# Exploring a minibinder's interface with cytidine deaminase

The target is cytidine deaminase from Saccharomycetales: MPQLDLNNLQPPFSQDHRGLTDVEFETLKTKALEARNLSYSPYSNFKVGCSILLPDNTFIKGANVENASYGACICAERTTITHAVMLGHRSFKALAVSTELESIASPCGICRQVIREFADEKLTLPIFMFNKDGSKFVKMTLDDLLPLSFGPEQLQ

The starting minibinder is: GYRAEVRKEDGIYKIDVMKDDNDTYILYAEEPTLDELLDKAIEYAKQYNFESEEDLQEAIDQVRKAVKENQ

The two are predicted to dock like this:
Amino acid sequence: MPQLDLNNLQPPFSQDHRGLTDVEFETLKTKALEARNLSYSPYSNFKVGCSILLPDNTFIKGANVENASYGACICAERTTITHAVMLGHRSFKALAVSTELESIASPCGICRQVIREFADEKLTLPIFMFNKDGSKFVKMTLDDLLPLSFGPEQLQ
Amino acid sequence: GYRAEVRKEDGIYKIDVMKDDNDTYILYAEEPTLDELLDKAIEYAKQYNFESEEDLQEAIDQVRKAVKENQ
Repeated sequence: MPQLDLNNLQPPFSQDHRGLTDVEFETLKTKALEARNLSYSPYSNFKVGCSILLPDNTFIKGANVENASYGACICAERTTITHAVMLGHRSFKALAVSTELESIASPCGICRQVIREFADEKLTLPIFMFNKDGSKFVKMTLDDLLPLSFGPEQLQ
Repeated sequence: GYRAEVRKEDGIYKIDVMKDDNDTYILYAEEPTLDELLDKAIEYAKQYNFESEEDLQEAIDQVRKAVKENQ
């Protein structure tokens, strides 16, 4: 599998956090890293954390919850998104994930579709992918991760 | 309501400012010293779009309290 060269990123990969203030970016990052401590992952021992910047400019966090039946595992993005929905939110300003890997890992395909459900009309929702200590990251939009995606507009 | 919590990890002071709902965060800051942490957290609180000046002042008061408790 090809590795990203973080010193020579090409579109659609970026490291800019345009649209977020420094405090918003640092808070989003830190809460994603901390969220790994919430993980229930006894089968893989692989903790993933997620944080979301909500439209009211507050943050929530969540982590993966595994199940003995592996098809029933719930990724960090889905636990965090469902929490946001229960709080009454239907859109997000930014989303971050962090895994225990020293390198960058991205949301799985299922999580990309779940994120798509709540993405802005132009699909510009920034998604930040941090490594274990947050020293490395990549930002992409939802549209970069799921081009020509199926969404709520197609069921009208 | 708001609250703030200060902690020290690996030689760095860290602060969260939160709503009183247990789940919702306003801002995070970290610095090597408590004096620097206090200044940064107040700077960040002023950048956050609180609904009122009273809310901003409450958050700042909680930041000062949390820092003082760690001196």

All structures and binding effects described here are computed predictions, and none is an experimental measurement.

## The binder's second and third strands

Were the binder to take on glycine in place of Lys19, the predicted result would be a large loss of binding. This second-strand lysine forms a salt bridge with the target's Asp56 and rests against its Thr58. Glycine can do neither and also tends to destabilize strands, so either effect may explain why the mutant has no reliable placement on the target.

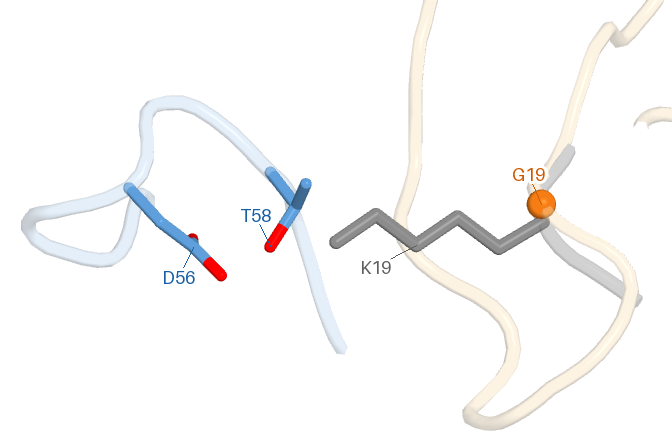
Glycine in place of Lys19, overlaid on the earlier pose, with the old side chain gray, the new residue orange, and target Asp56 and Thr58 blue. These views use one predicted model apiece and draw its polar contacts as dashes; the text follows the consensus of the predictions, so the two can differ.

Here's the takeaway for glutamate in place of Asp16, arginine in place of Tyr25 and isoleucine in place of Val67: predicted binding deteriorates sharply. The binder's Asp16 pairs with target Lys31. Its third-strand Tyr25 lies against the target's Lys31, Phe59 and Lys61, with a backbone-to-backbone hydrogen bond to Phe59. Arginine between those lysines could be repelled, although its effect cannot be separated from the other swaps. Val67, in the binder's second helix, has no lasting target contact.

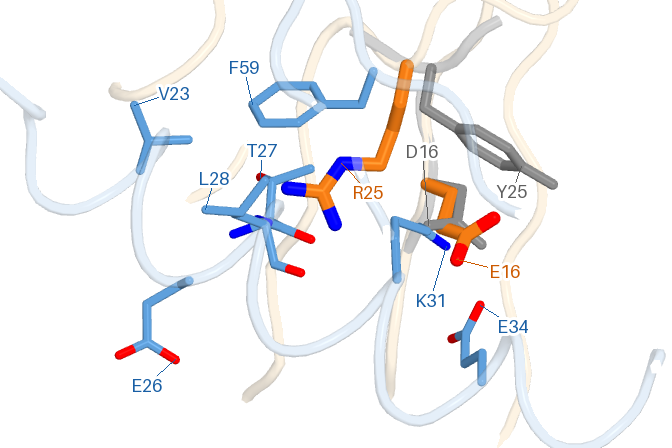
Arginine in place of Tyr25 and glutamate in place of Asp16, overlaid on the earlier pose near target Lys31, Glu34 and Phe59.

In the mutant with valine in place of Ile26, predicted recognition of the target is better. This third-strand position only grazes the target's Asn57 and Phe59 either way, and valine gives up a faint contact with its Thr58. Nearby, the binder's Tyr28 gains packing against target Lys31, so the smaller side chain may let the strand settle differently. This mutant becomes the running best.

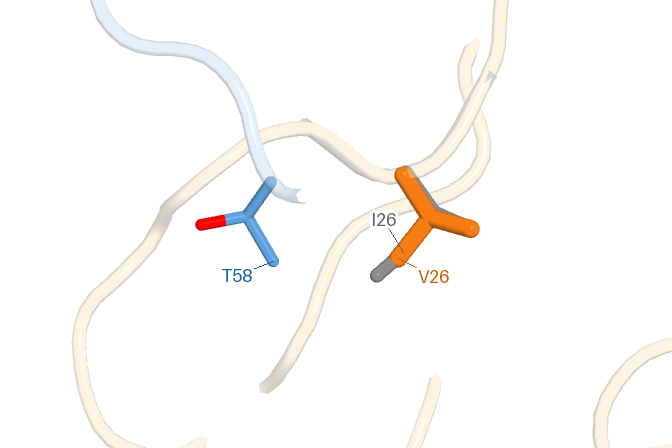
Valine in place of Ile26, beside target Thr58.

## The loop at position 22 and its flanking strands

As for proline in place of Asn22, this binder is predicted to hold the target far more loosely than the running best. The loop asparagine has no steady target contact to lose, so contacts do not explain the result. Proline's restricted backbone may be awkward in this particular sequence.

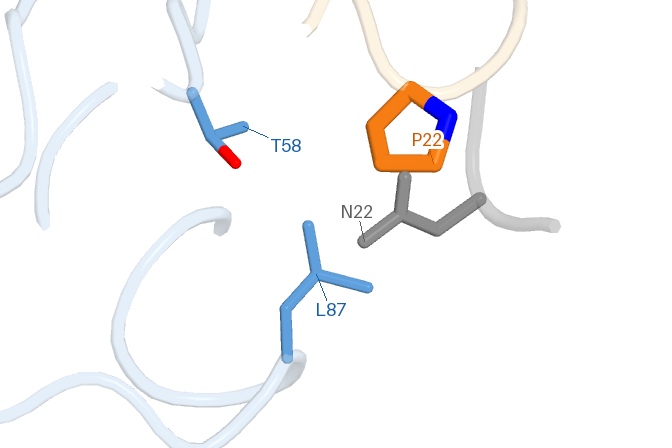
Proline in place of Asn22, with target Thr58 and Leu87.

Predicted binding by the mutant with proline in place of Asp16, arginine in place of Lys19 and lysine in place of Leu27 trails far behind that of the running best. Proline removes the salt bridge to target Lys31 and lacks the backbone NH used in strand pairing. The other swaps alter side chains that lean on target Thr58 (Lys19) or skim target Val23 and Thr27 (Leu27), so any of them could contribute.

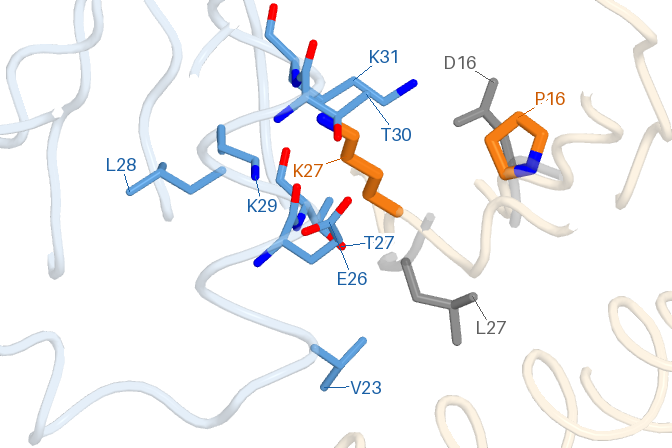
Proline in place of Asp16 and lysine in place of Leu27, overlaid on the earlier pose near target Val23, Thr27 and Lys31.

Were the binder to take on valine in place of Lys19, a steep loss of binding would be expected. Valine suits strands well, so backbone preference alone is unlikely to explain both this result and glycine's. The lysine's reach toward target Thr58, or its charge, may be what matters.

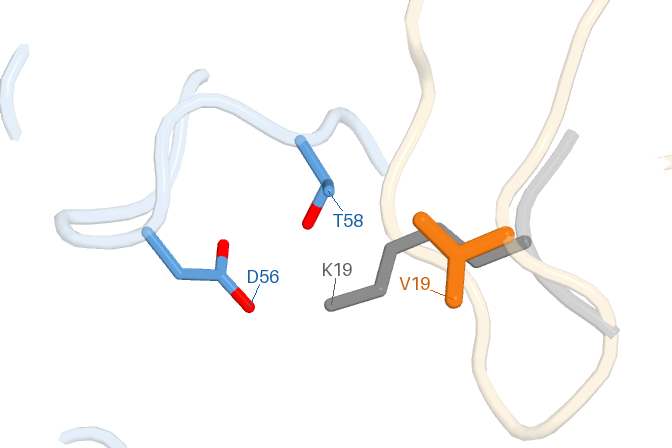
Valine in place of Lys19, overlaid on the earlier pose beside target Asp56 and Thr58.

The takeaway for tyrosine in place of Asn22 is that modelled binding deteriorates. The new ring just brushes the target's Leu87, which asparagine does not steadily contact. Such a glancing touch may bury too little surface to justify a bulky residue in this loop.

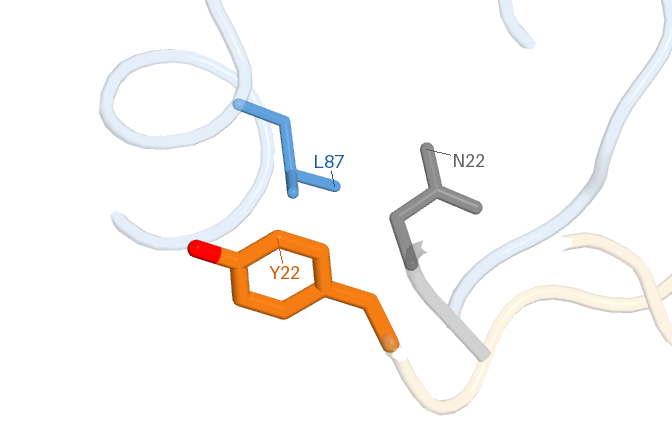
Tyrosine in place of Asn22, near target Leu87.

With asparagine in place of Tyr28, computed recognition of the target is much poorer. The binder's tyrosine lies across Thr27, Thr30 and Lys31 on a target helix, and its backbone hydrogen-bonds to that Thr27. The mutant has no convincing bound arrangement, leaving it unclear whether the ring is missed or asparagine itself fits this strand badly.

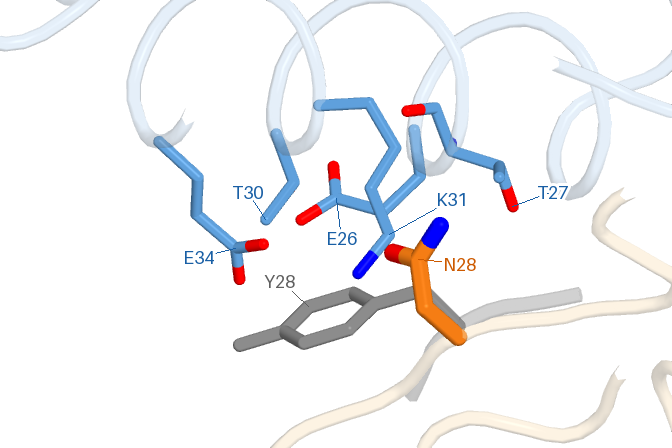
Asparagine in place of Tyr28, overlaid on the earlier pose against target Thr27, Thr30 and Lys31.

As for tryptophan in place of Asp16, tyrosine in place of Thr24 and tryptophan in place of Tyr25, this mutant is predicted to bind far more loosely. It forfeits the salt bridge to target Lys31 and enlarges residues that already fit against the target: Thr24 on the target's Thr58 and Ile60, and Tyr25 on its Lys31, Phe59 and Lys61. Crowding is plausible, but no single swap can be blamed.

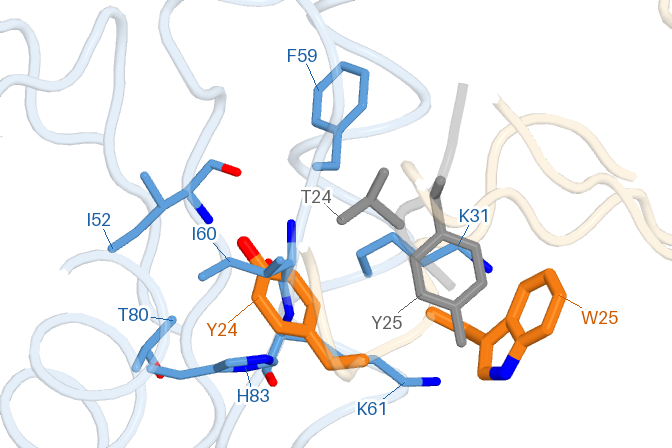
Tryptophan in place of Tyr25 and tyrosine in place of Thr24, overlaid on the earlier pose near target Lys31, Phe59, Ile60 and Lys61.

Modelled binding with tyrosine in place of Asn22, isoleucine in place of Val26 and glutamate in place of Gln47 trails that of the running best. The tyrosine finds no stable contact, position 47 in the binder's first helix loosens its packing against target Val23, and binder Thr24 loses touch with target Ile60. The result agrees with the separate comparisons at positions 22 and 26, so glutamate's share is unknown.

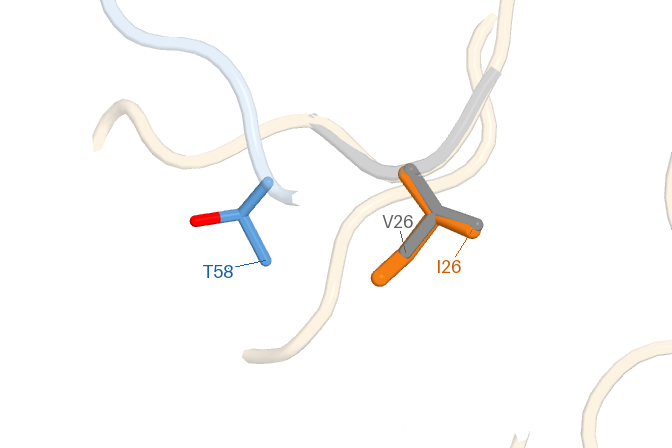
Isoleucine in place of Val26, beside target Thr58.

Were the binder to carry tyrosine in place of Lys19, the result would be a large drop in predicted binding. Tyrosine has ample surface to offer target Thr58, yet no dependable complex emerges. With tiny, branched and aromatic replacements all faring badly, lysine's flexibility or its positive charge near target Asp56 seems more useful than bulk.

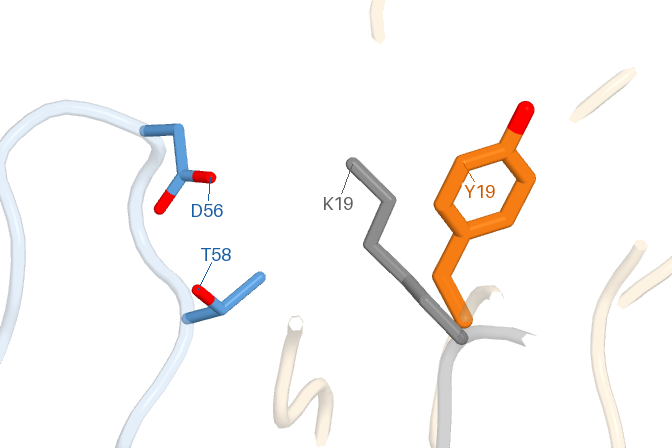
Tyrosine in place of Lys19, overlaid on the earlier pose beside target Asp56 and Thr58.

Here's the takeaway for leucine in place of Thr24: predicted binding holds about steady. Leucine keeps the packing against target Thr58 but loses that against target Ile60, which suggests some tolerance at this end of the third strand. The running best keeps its threonine.

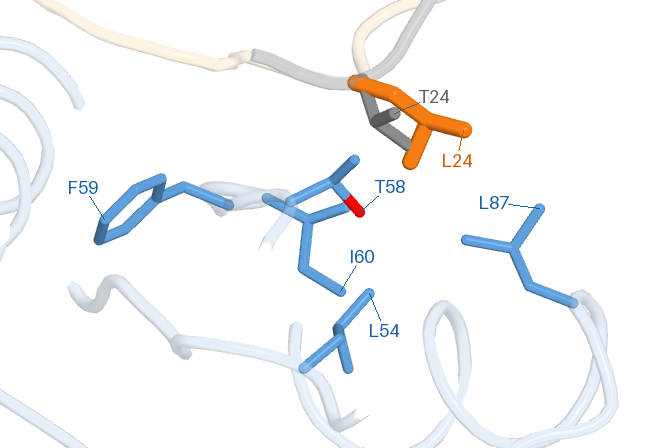
Leucine in place of Thr24, among target Leu54, Thr58, Ile60 and Leu87.

## Facing the target helix around Val23 and Thr27

In the mutant with methionine in place of Tyr44, predicted recognition is far poorer. The tyrosine extends from the binder's first helix to cover target Val23. Methionine is also hydrophobic, so the ring's rigid shape or its hydroxyl probably supplies something that a flexible chain cannot.

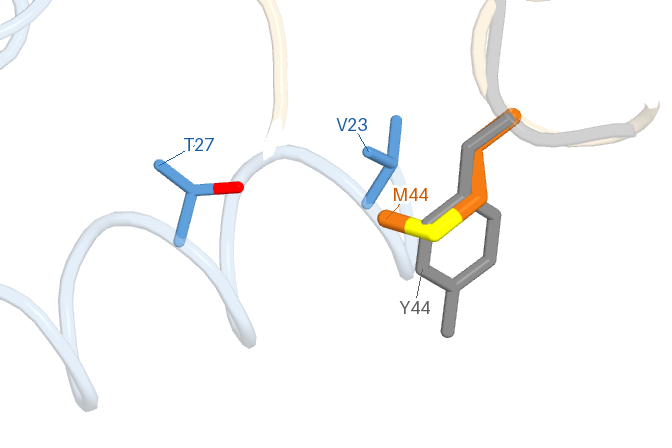
Methionine in place of Tyr44, overlaid on the earlier pose near target Val23 and Thr27.

As for serine in place of Tyr28, this binder is expected to hold the target much like the running best, and the swap is not kept. Serine preserves the backbone hydrogen bond to target Thr27 and trades the ring's packing for a hydrogen bond to target Lys31. The ring therefore looks replaceable, and asparagine's trouble may lie in its own geometry.

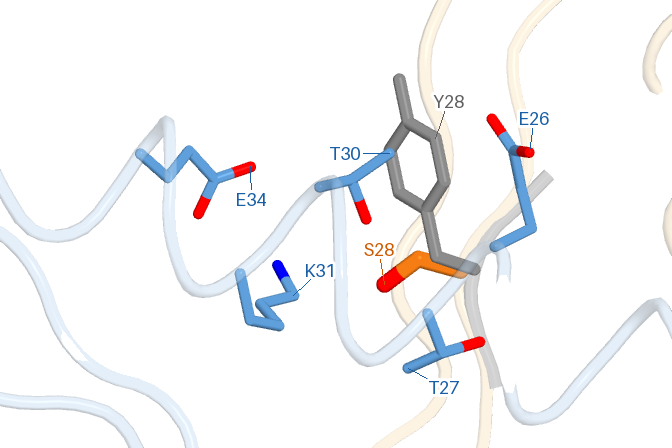
Serine in place of Tyr28, with target Thr27, Thr30 and Lys31.

Predicted binding by the mutant with isoleucine in place of Tyr48 far surpasses that of the running best. The loop tyrosine hydrogen-bonds to the backbone of the target's Asp56 and Asn57 and rests against the latter. Isoleucine instead nestles against target Val23, while binder Tyr28 loses its packing on target Lys31. Burying that hydrophobic valine may be worth more than polar bonds for which water competes. Ile48 joins Val26 in the running best.

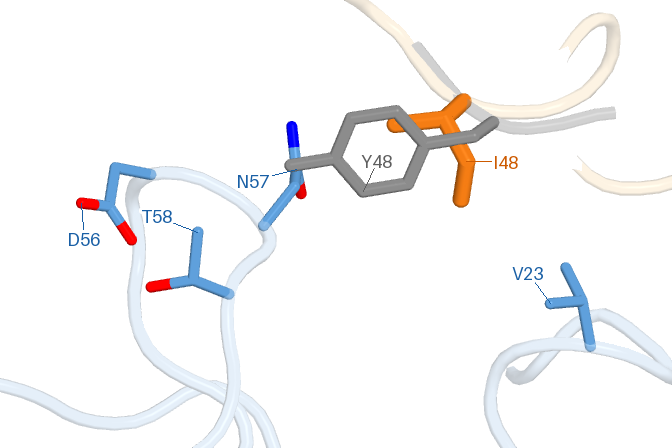
Isoleucine in place of Tyr48, with target Val23, Asp56 and Asn57.

Were the binder to take on serine in place of Thr24, aspartate in place of Tyr28 and valine in place of Gln47, predicted binding would fall steeply. The first two swaps shrink side chains that cover the target's Thr58 and Ile60, and its Thr27 and Thr30, respectively. Aspartate also brings negative charge near target Glu26. Binder Gln47 only skims the target's Thr21 and Val23, but the effects cannot be untangled.

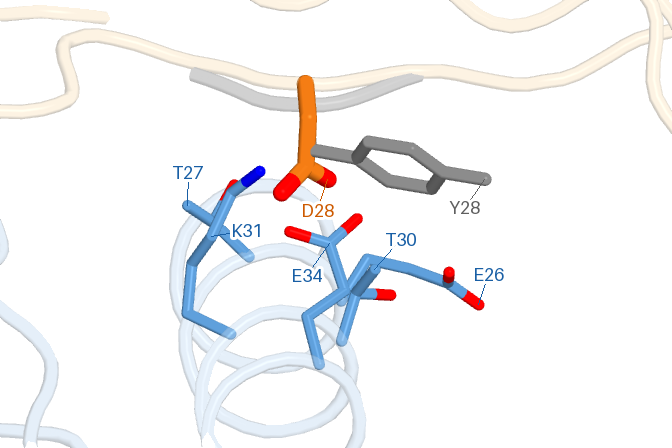
Aspartate in place of Tyr28, overlaid on the earlier pose near target Glu26, Thr27 and Thr30.

## The target's Lys31 and Glu34

The takeaway for tyrosine in place of Asp16 is that computed binding deteriorates badly. Although the aspartate sits near the like-charged target Glu34, it forms a salt bridge with target Lys31 that tyrosine cannot replace. This lone swap suggests that the position needs negative charge, small size or both.

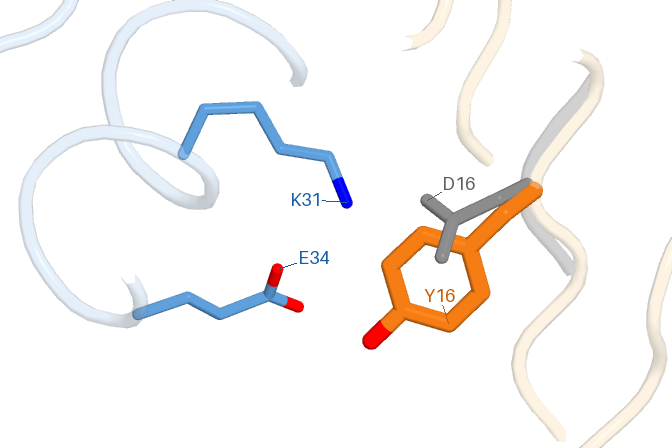
Tyrosine in place of Asp16, overlaid on the earlier pose beside target Lys31 and Glu34.

With proline in place of Arg7, modelled recognition of the target is much poorer. This first-strand arginine mirrors the binder's Asp16, pairing with target Glu34 while lying close to the like-charged target Lys31. Proline erases that salt bridge and may distort the strand as well.

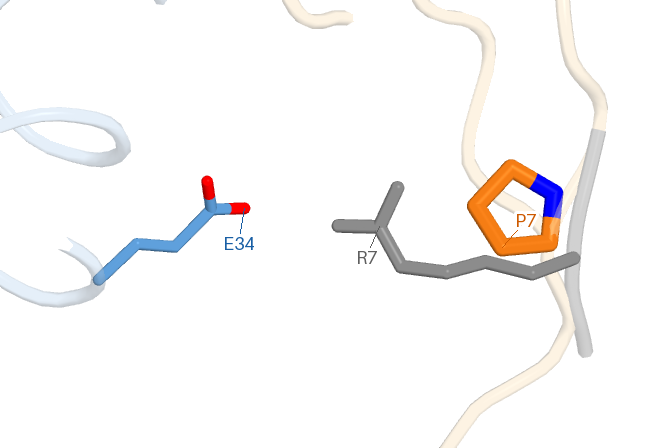
Proline in place of Arg7, overlaid on the earlier pose near target Glu34.

## The binder's helices and the loop near target Leu87

As for proline in place of Asn22, lysine in place of Glu43 and lysine in place of Leu56, this mutant is predicted to bind more tightly, and it becomes the running best. Proline sits against target Leu87, which the asparagine by now brushes. Neither new helix lysine steadily contacts the target. Binder Thr24 gains a hydrogen bond to target Thr58 as binder Lys19 loses its packing there. Target Glu26 picks up packing from binder Tyr28, along with a nearby like charge from binder Glu30.

Proline alone was strongly disfavored in an earlier design, so its effect appears to depend on context. Ile48, the new lysines or their combination could make the difference.

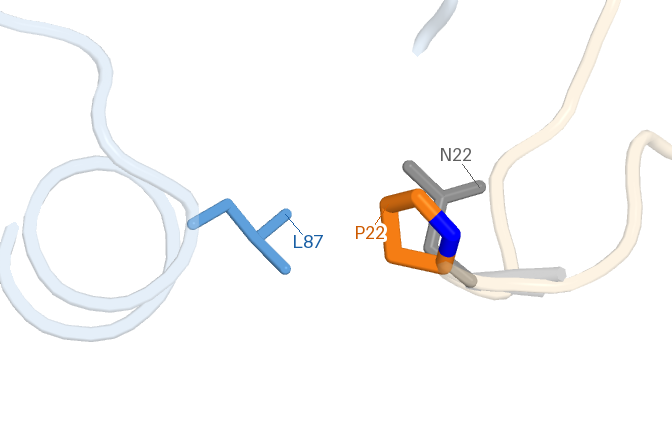
Proline in place of Asn22, beside target Leu87.

## What this target wants from a binder

The best design overall carries Pro22, Val26, Lys43, Ile48 and Lys56, and is predicted to bind far better than the start: GYRAEVRKEDGIYKIDVMKDDPDTYVLYAEEPTLDELLDKAIKYAKQINFESEEDKQEAIDQVRKAVKENQ

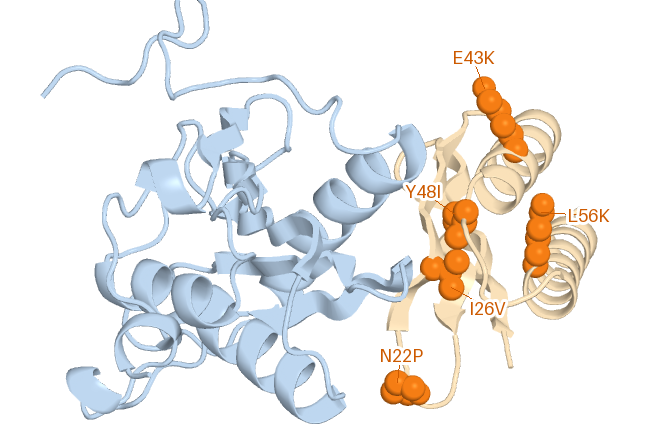
The whole final complex, with the target pale blue, the binder pale orange and the side chains that differ from the start as orange spheres.

The predictions favor a binder whose third strand pairs with the target's backbone at Phe59. On that strand, Tyr25 lies between the target's Lys31 and Lys61, position 24 accepts threonine or leucine against target Thr58, and position 26 prefers valine to isoleucine. Tyrosine or serine at 28 maintains the backbone bond to target Thr27.

Along the target helix, they favor complementary charges, with binder Arg7 facing target Glu34 and binder Asp16 facing target Lys31. In the final design, binder Lys40 and Tyr44 also bond to target Glu26. Target Val23 is best covered by the binder's aromatic Tyr44 and aliphatic Ile48, the swap with the largest predicted gain.

The predictions argue against proline in the strands, asparagine at 28, methionine at 44, and tyrosine at 16 or 22. They also favor keeping Lys19, even though its direct contact is absent from the final complex. Proline at 22 is favored only in the company of other swaps, so it should be judged afresh in any new sequence.